Designing a nanobody against the ribonuclease VapC

How does a binder grip a surface that mixes greasy side chains, polar amides, arginines and exposed backbone? It must cover the hydrocarbon while giving a partner to the polar groups it takes away from water. That is the problem posed by this largely helical site on VapC, a ribonuclease from Cyanophyceae.

The target sequence: MTYLLDSNVCIRLINNSSRAVTTRLAAQQPEDIYVSTITQLELYYGAYRSAQHSRNLEILQRFFSQFTIISLEPETARVAGRIRAELAAIGKPIGPNDLQIAAIAVANNLILVTHNVREFNRVNGLLLEDWDQEEA

The starting nanobody: QVQLVESGGGLVQAGGSLRLSCVVSGSISYILSMGWYRQAPGKQRELVAAINIFDVTNYVDSVKGRFTISKDNAKKTVYLQMNSLKPEDTADYFCNLLQLGSPDGEVWGQGTQVTVSS

Modelled complex:
């Protein structure tokens, strides 16, 4: 099973705020875990806004080095456009960063790990898991 | 393979202190978290304290302000300093390691008994 971690899951891992998420991640192989450059953007933004830039950047470098980084490729951009149009047609748009994360997961056959299932359930073809609902 | 060995348990009077140690040996991959759990007779095992590789700690509410988790990376050891002990703290205490890798992602120690007398 190959997984894409959303930004909030990454934050919970870094902040040690979910035992369930951390335990479930420990059951996986490192090569099966992906983090998107969109998540990197969001977390780097948070680090540069913090009072402790250097420490937080170092934490992010160490965190990201554990996983495979994946970006929005040209083919994935087409998938993102389709998803955006589909959601707009039903009047239920998704945020632009979440759209890109969802498109990466769909185009690459990754299971998106998120607690925000209500938002992402609207995306056709997206497989989801919520690791906070499974206790080891 | 990774092994965890706890020490430092024993009998102590209420209000006293103990320091538990957990020594990690073997090949470690990507550490996510280390921690202490406890299990009293007839009860489920519960998280007491955890510390990740970024030194971010988490505690169950009943021990906050009394217990402190820490680690010494050079000695590959995690500690639980237990102060102001109460009879309710009586349990078997288990060291736990979470690392990125399956099936050896979660490793448990054998446990050490802590008994707090009134």
């Amino acid at each position: 099973m190959t997984y894409l971690l959303d930004s909030n899951v990454c934050i919970r891992l870094i902040n040690n705020s979910s035992r369930a998420v951390t335990t479930r991640l420990a059951a996986q192989q490192p090569e099966d875990i992906y983090v998107s450059t969109i998540t990197q953007l969001e977390l780097y933004y948070g680090a540069y806004r913090s009072a402790q830039h250097s420490r937080n950047l170092e934490i992010l470098q160490r965190f990201f080095s554990q996983f495979t980084i994946i970006s929005l490729e040209p083919e994935t951009a087409r998938v993102a456009g389709r998803i955006r149009a589909e959601l707009a047609a039903i009047g239920k748009p998704i945020g632009p960063n979440d759209l890109q994360i969802a498109a990466i997961a769909v185009a690459n056959n990754l299971i998106l790990v998120t607690h925000n299932v209500r938002e992402f359930n609207r995306v056709n073809g997206l497989l989801l898991e919520d690791w906070d609902q499974e206790e080891a | 393979q990774v092994q965890l060995v706890e020490s430092g348990g024993g009998l102590v009077q209420a209000g006293g202190s103990l320091r538990l140690s957990c020594v990690v040996s073997g090949s470690i991959s990507y550490i996510l978290s280390m921690g202490w759990y406890r299990q009293a007779p007839g009860k489920q095992r519960e998280l007491v304290a955890a510390i990740n590789i970024f030194d971010v700690t988490n505690y169950v509410d009943s021990v906050k302000g009394r217990f402190t988790i820490s680690k010494d990376n050079a000695k590959k050891t995690v500690y639980l300093q237990m102060n102001s002990l109460k009879p309710e703290d009586t349990a078997d205490y288990f060291c736990n390691l979470l690392q990125l890798g399956s099936p050896d992602g979660e490793v448990w120690g054998q446990g050490t008994q802590v008994t707090v007398s009134s």

Residues are numbered sequentially along each chain, without an antibody numbering scheme. All structures and outcomes here come from computed models of the interface, and none is measured. Each candidate is compared with the working design, the best one so far.

What happens with N52F, in the nanobody's CDR2? Predicted affinity is much lower. Asn52 hydrogen-bonds to the backbone of target Leu13 and Ile14 and rests against Asn16. A phenyl ring cannot make those bonds, which may be why the candidate has no reliable placement.

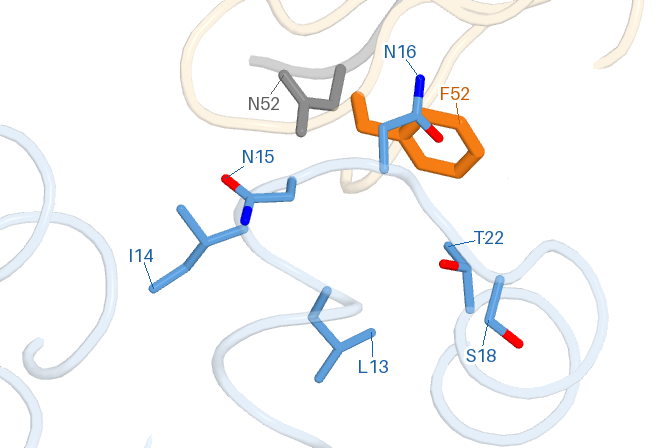
N52F overlaid on the earlier pose near target Leu13, Ile14 and Asn16; in close-ups the old side chain is gray, the new one orange and the target blue. Here and below, any dashes link polar atoms that lie close in one sampled model; the discussion ignores those that don't recur across predictions.

How does L100G fare in CDR3? It is predicted to impair binding. Leu100 nestles against target Leu25, Pro30 and Phe67. Glycine has no side chain to cover this hydrophobic patch, and the binding pose becomes uncertain.

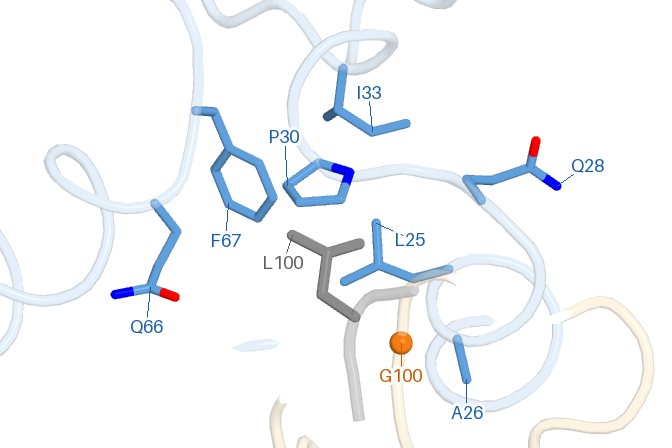
L100G beside target Leu25, Pro30 and Phe67.

What about S33D+F54V+N58L, across CDR1 and CDR2? The modelled interface deteriorates sharply, with no dependable pose. Ser33 and Asn58 only graze the target, whereas Phe54 sits among its Ile14, Ile59, Arg62 and Phe63. Losing that ring is a plausible cause, but the edits cannot be separated.

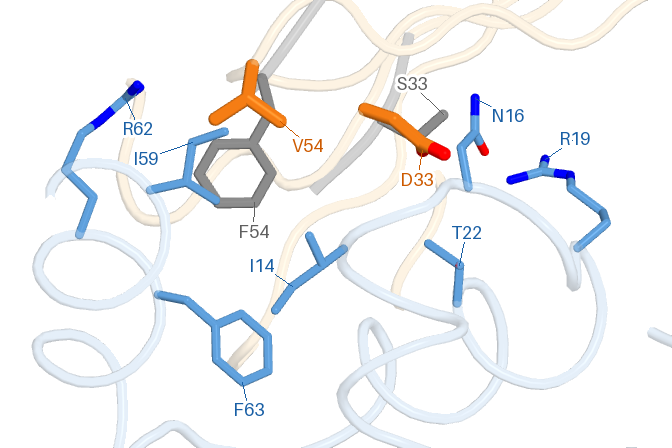
F54V and S33D overlaid on the earlier pose, with target Ile14, Arg19, Ile59 and Phe63.

What does N96E+Q99F+S102Q do in CDR3? It is predicted to diminish binding. Glu96 turns a hydrogen bond with target Arg19 into a salt bridge, but the backbone bond from position 102 to target Gln29 disappears. Phe99, like the glutamine before it, merely brushes Ala26. A new charge pair does not guarantee a net gain.

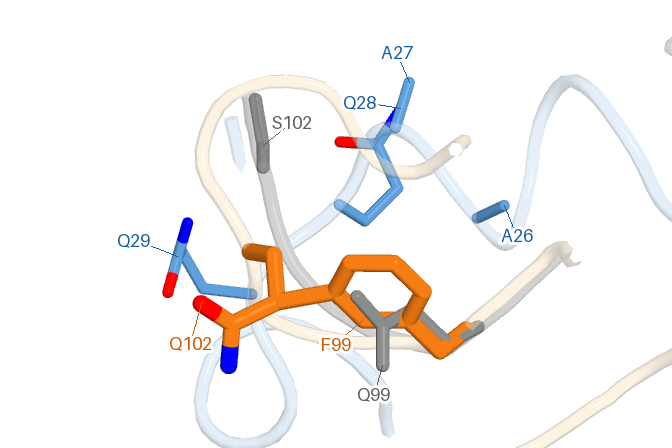
S102Q and Q99F near target Ala26 and Gln29.

And L32F+N96F+G105M, in CDR1 and CDR3? The set is predicted to be strongly deleterious. Leu32 lies against target Thr22, Leu25 and Ala26, Asn96 bonds to Arg19, and Gly105 skims Ala26. All three grow, so crowding or the loss of a polar partner for Arg19 could explain why no clear pose emerges.

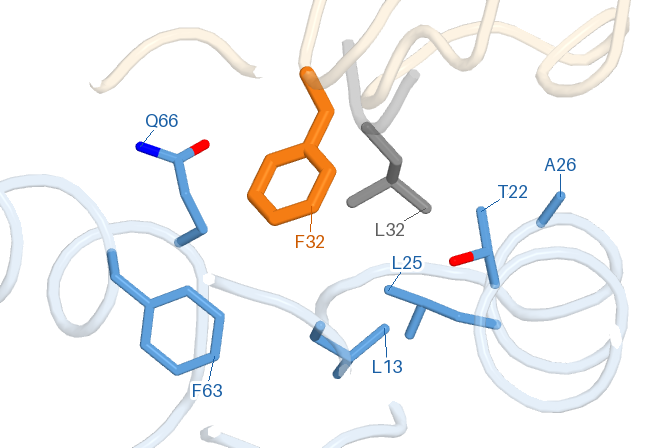
L32F beside target Thr22, Leu25 and Ala26.

How does Y30E+L32P+L98A, in the same loops, compare? Predicted affinity falls far, and the placement is unreliable. Tyr30 leans on target Gln66, while Leu32 and Leu98 together cover the helix around Thr22 and Ala26. Replacing both leucines probably strips away that cover, though no single edit can be blamed.

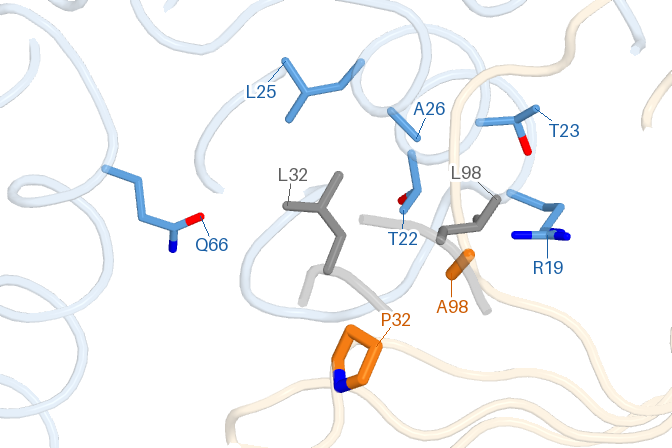
L98A and L32P overlaid on the earlier pose, along target Arg19, Thr22 and Ala26.

What does L100A give? It is predicted to impair binding severely, with no trustworthy pose. A methyl group, like glycine, presumably falls short of target Leu25, Pro30 and Phe67. The contacts do not explain why alanine fares worse than glycine.

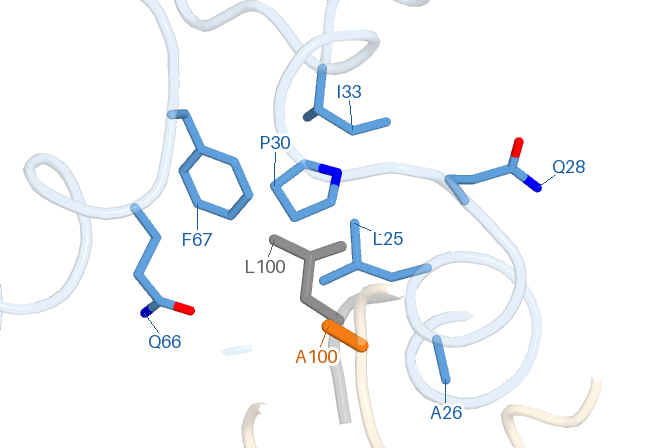
L100A facing target Leu25, Pro30 and Phe67.

What about G101D, next door? The modelled interface deteriorates greatly. Gly101 makes a backbone-to-backbone hydrogen bond with target Gln28. A side chain may hinder so close an approach, and the aspartate candidate finds no convincing pose.

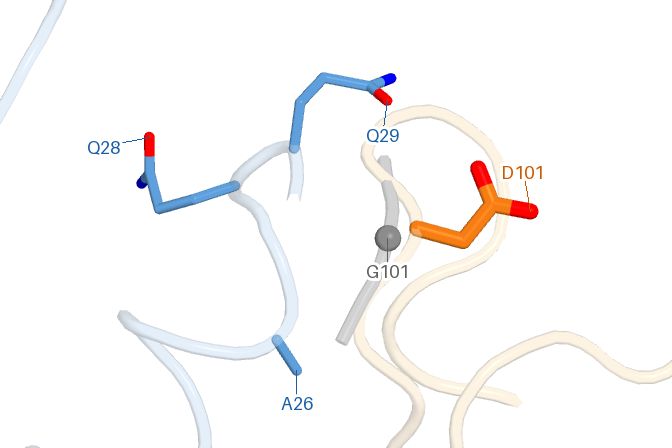
G101D near target Ala26, Gln28 and Gln29.

Where does A50E+N52L+G101Q, in CDR2 and CDR3, lead? Predicted affinity is far lower, and the pose is in doubt. Ala50 bonds through its backbone to target Asn16, Asn52 loses the amide that holds the target's backbone, and Gly101 gains a side chain. Any of these changes could contribute.

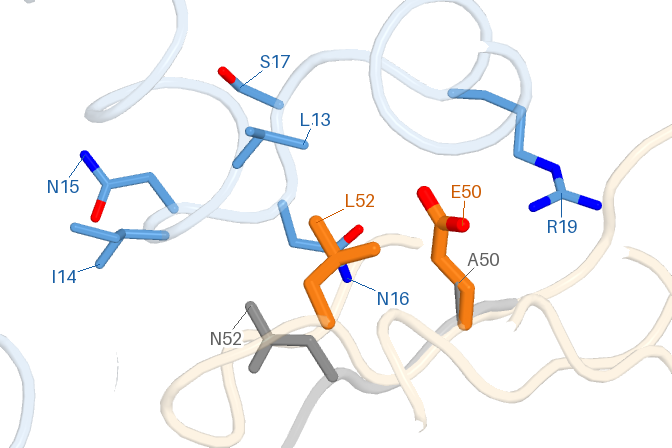
N52L and A50E overlaid on the earlier pose, near target Leu13, Ile14 and Asn16.

What does Y30R do in CDR1? It is predicted to boost binding greatly. Where tyrosine rests on target Gln66, arginine hydrogen-bonds to that residue's backbone and lies against target Pro30. A long, flexible chain tipped with hydrogen-bond donors seems to suit this spot. The candidate becomes the working design.

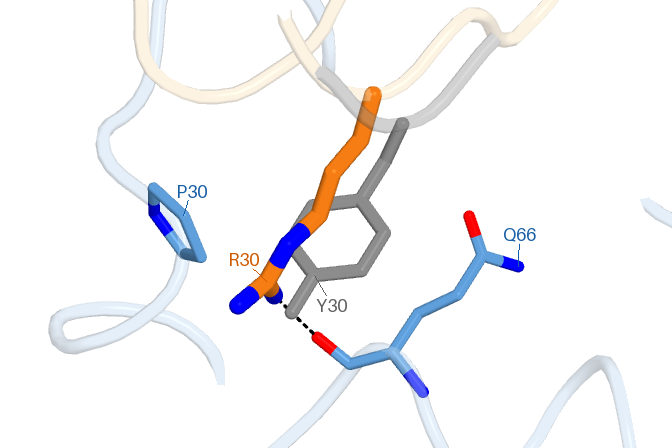
Y30R with target Pro30 and Gln66.

How does I28V+S29T+V56N fare in CDR1 and CDR2? Predicted affinity is higher. Binder positions 28 and 29 make no lasting contact before or after. Asn56 keeps valine's contact with target Asn15 and its backbone bond to Asn16, lies less closely against Asn16, and adds a hydrogen bond to the backbone of Ile14. That bond is a likely contributor, though it is not tested alone. All three edits carry forward.

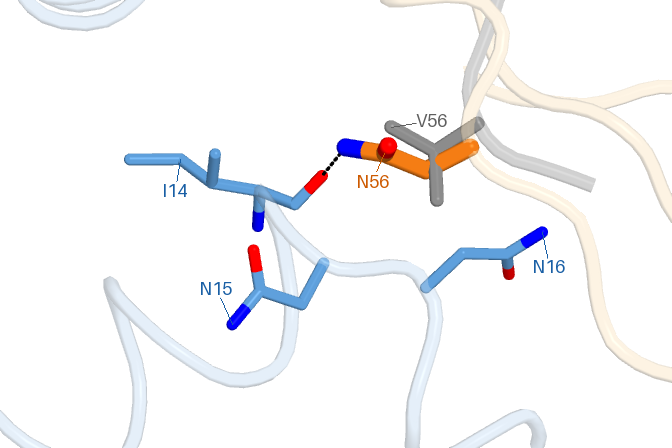
V56N beside target Ile14, Asn15 and Asn16.

What about G35E+N96W+G101I, in CDR1 and CDR3? This is predicted to diminish binding drastically, leaving no credible pose. Gly35 is near target Arg19, Asn96 bonds to it, and Gly101 now lightly touches the stretch from Gln28 to Pro30. Added bulk at either site may obstruct the fit.

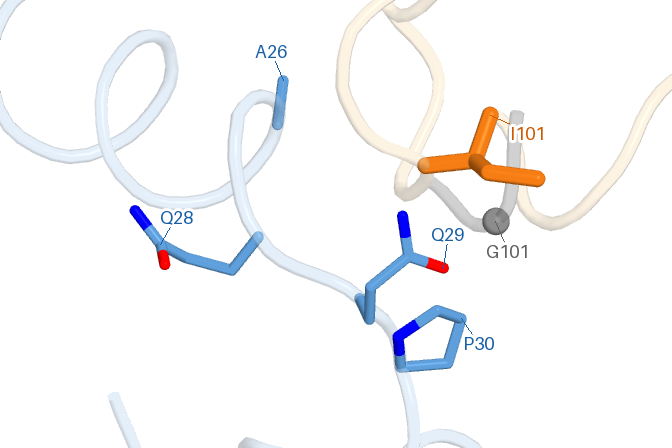
G101I near target Gln28, Gln29 and Pro30.

What follows from D55G in CDR2? It is predicted to be neutral. Neither aspartate nor glycine holds a steady contact with the target, so there appears to be little to gain or lose. The working design keeps Asp55.

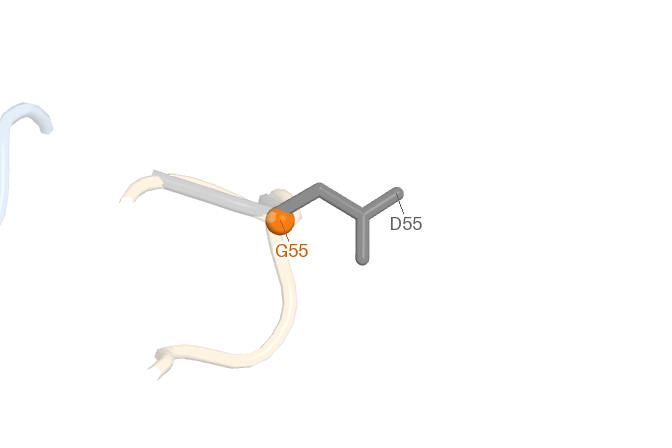
D55G, with no target residue close enough to draw.

And Q99E, in CDR3? The edit is predicted to be deleterious. Either side chain only grazes target Ala26, but the neighbouring contacts shift. Gly101 gains backbone hydrogen bonds to Ala26 and Gln29, while Leu98 loses its hold on Thr23 and Ala26. The lost packing may outweigh the new bonds.

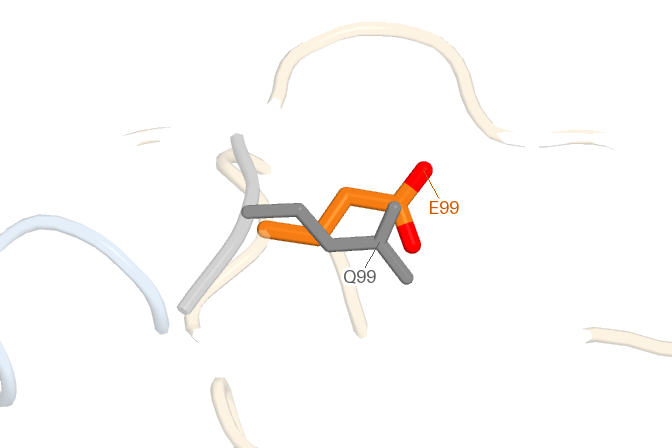
Q99E, with no target residue within drawing range.

How does S33T+T57H+G105A, across all three loops, compare? Predicted affinity is essentially unchanged. Thr33 gives up the hydrogen bond that Ser33 now makes to target Arg19, and position 57 stays peripheral. Ala105 settles against target Ala26, and the binder's Glu106 gains a salt bridge to Arg19 as its Leu47 loses contact there. Gains and losses seem to cancel, and the edits are not kept.

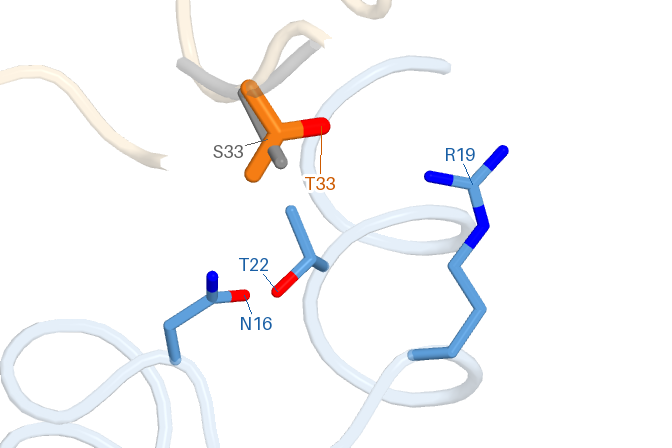
S33T near target Asn16, Arg19 and Thr22.

What does I31P+Q99E+P103K do in CDR1 and CDR3? The modelled interface improves. Pro31 just reaches target Gln66, Glu99 still skims Ala26, and Lys103 makes no steady contact. Gly101 again gains backbone bonds to Ala26 and Gln29, but this time Leu98 keeps its packing. Since Q99E alone is predicted to be deleterious, its companions evidently matter, perhaps by shaping the loops. All three join the working design.

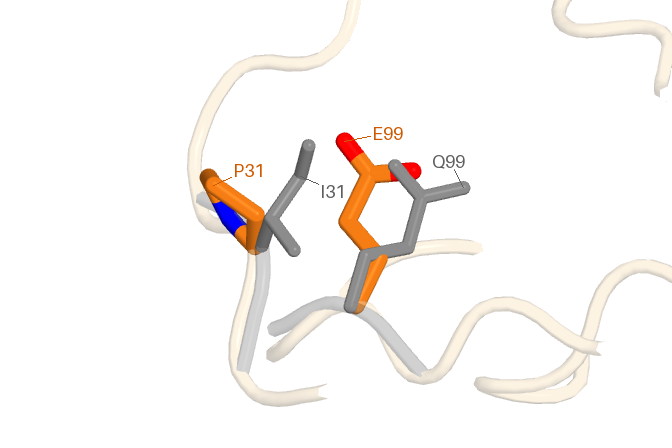
Q99E and I31P, with no target residue near enough to show.

What happens with G101L? Predicted affinity is much lower. Glycine's backbone bonds to target Ala26, Gln28 and Gln29 all vanish, leaving leucine in glancing contact. As with aspartate, a side chain seems to keep the backbones from meeting.

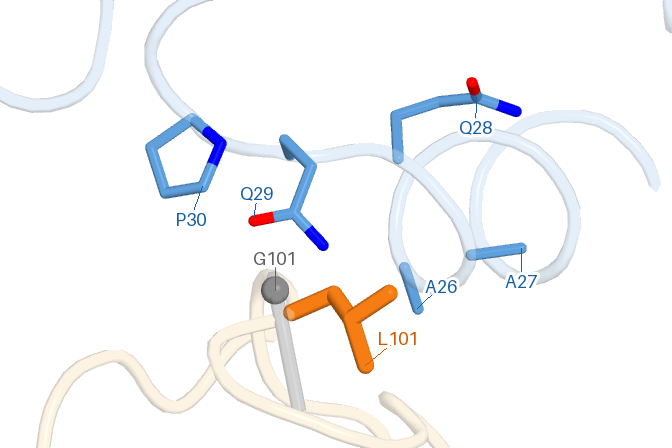
G101L along target Ala26 to Pro30.

And G35D+F54W+L98I, in all three loops? The combination is predicted to impair binding. Asp35 forms a salt bridge with target Arg19, Trp54 extends the ring's contacts to Leu13, and Ser102 gains a backbone bond to Ala26. But Ile98 loses leucine's close fit along the helix, and the bonds from Ala50 to target Asn16 and from Asn96 to Arg19 disappear. The losses apparently dominate, though no edit is isolated.

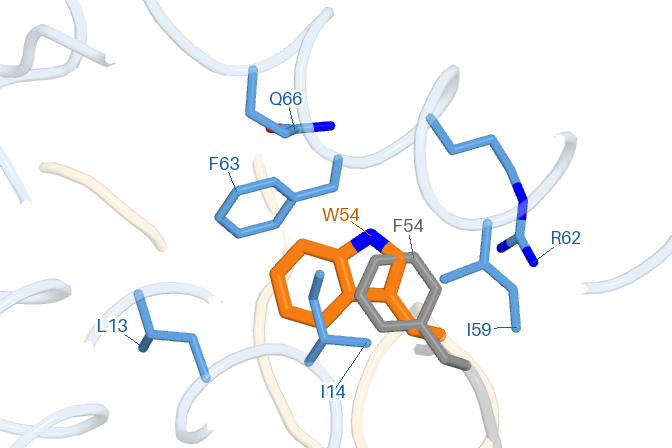
F54W among target Leu13, Ile14, Ile59, Arg62 and Phe63.

The best design overall therefore carries I28V+S29T+Y30R+I31P+V56N+Q99E+P103K. Its predicted affinity is far higher than at the start, and its interface is modelled with confidence.

The final sequence: QVQLVESGGGLVQAGGSLRLSCVVSGSVTRPLSMGWYRQAPGKQRELVAAINIFDNTNYVDSVKGRFTISKDNAKKTVYLQMNSLKPEDTADYFCNLLELGSKDGEVWGQGTQVTVSS

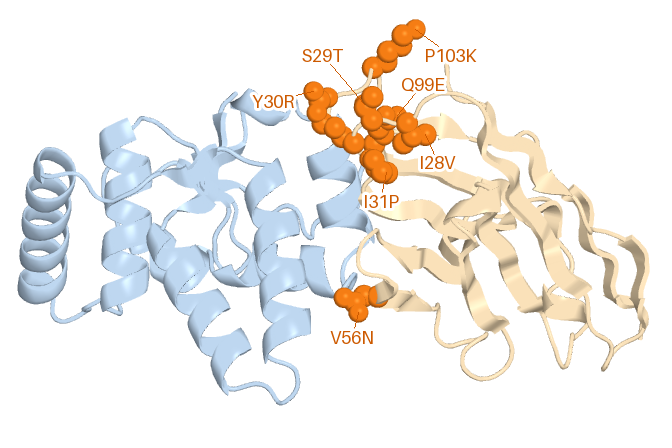
The final complex, with the target pale blue, the binder pale orange and the changed side chains as orange spheres.

So what does this target want from a binder? The predictions favor arginine at binder position 30, which stays against target Pro30 in the final model, although its bond to Gln66 does not persist. They favor leucine at 100 over the Leu25 and Pro30 patch, and glycine at 101, where backbone meets backbone. The amide of Asn52 suits the exposed backbone at target Leu13 and Ile14, and Asn56 probably helps there too.

On evidence from combined edits, the predictions also favor keeping Leu32 and Leu98 along the helix, Phe54 in its hydrophobic pocket, and neutral polar partners such as Asn96 for target Arg19. They argue against shrinking the hydrophobic anchors, adding a side chain at 101, replacing Asn52 with a greasy residue, or accepting a salt bridge to Arg19 at the cost of existing contacts.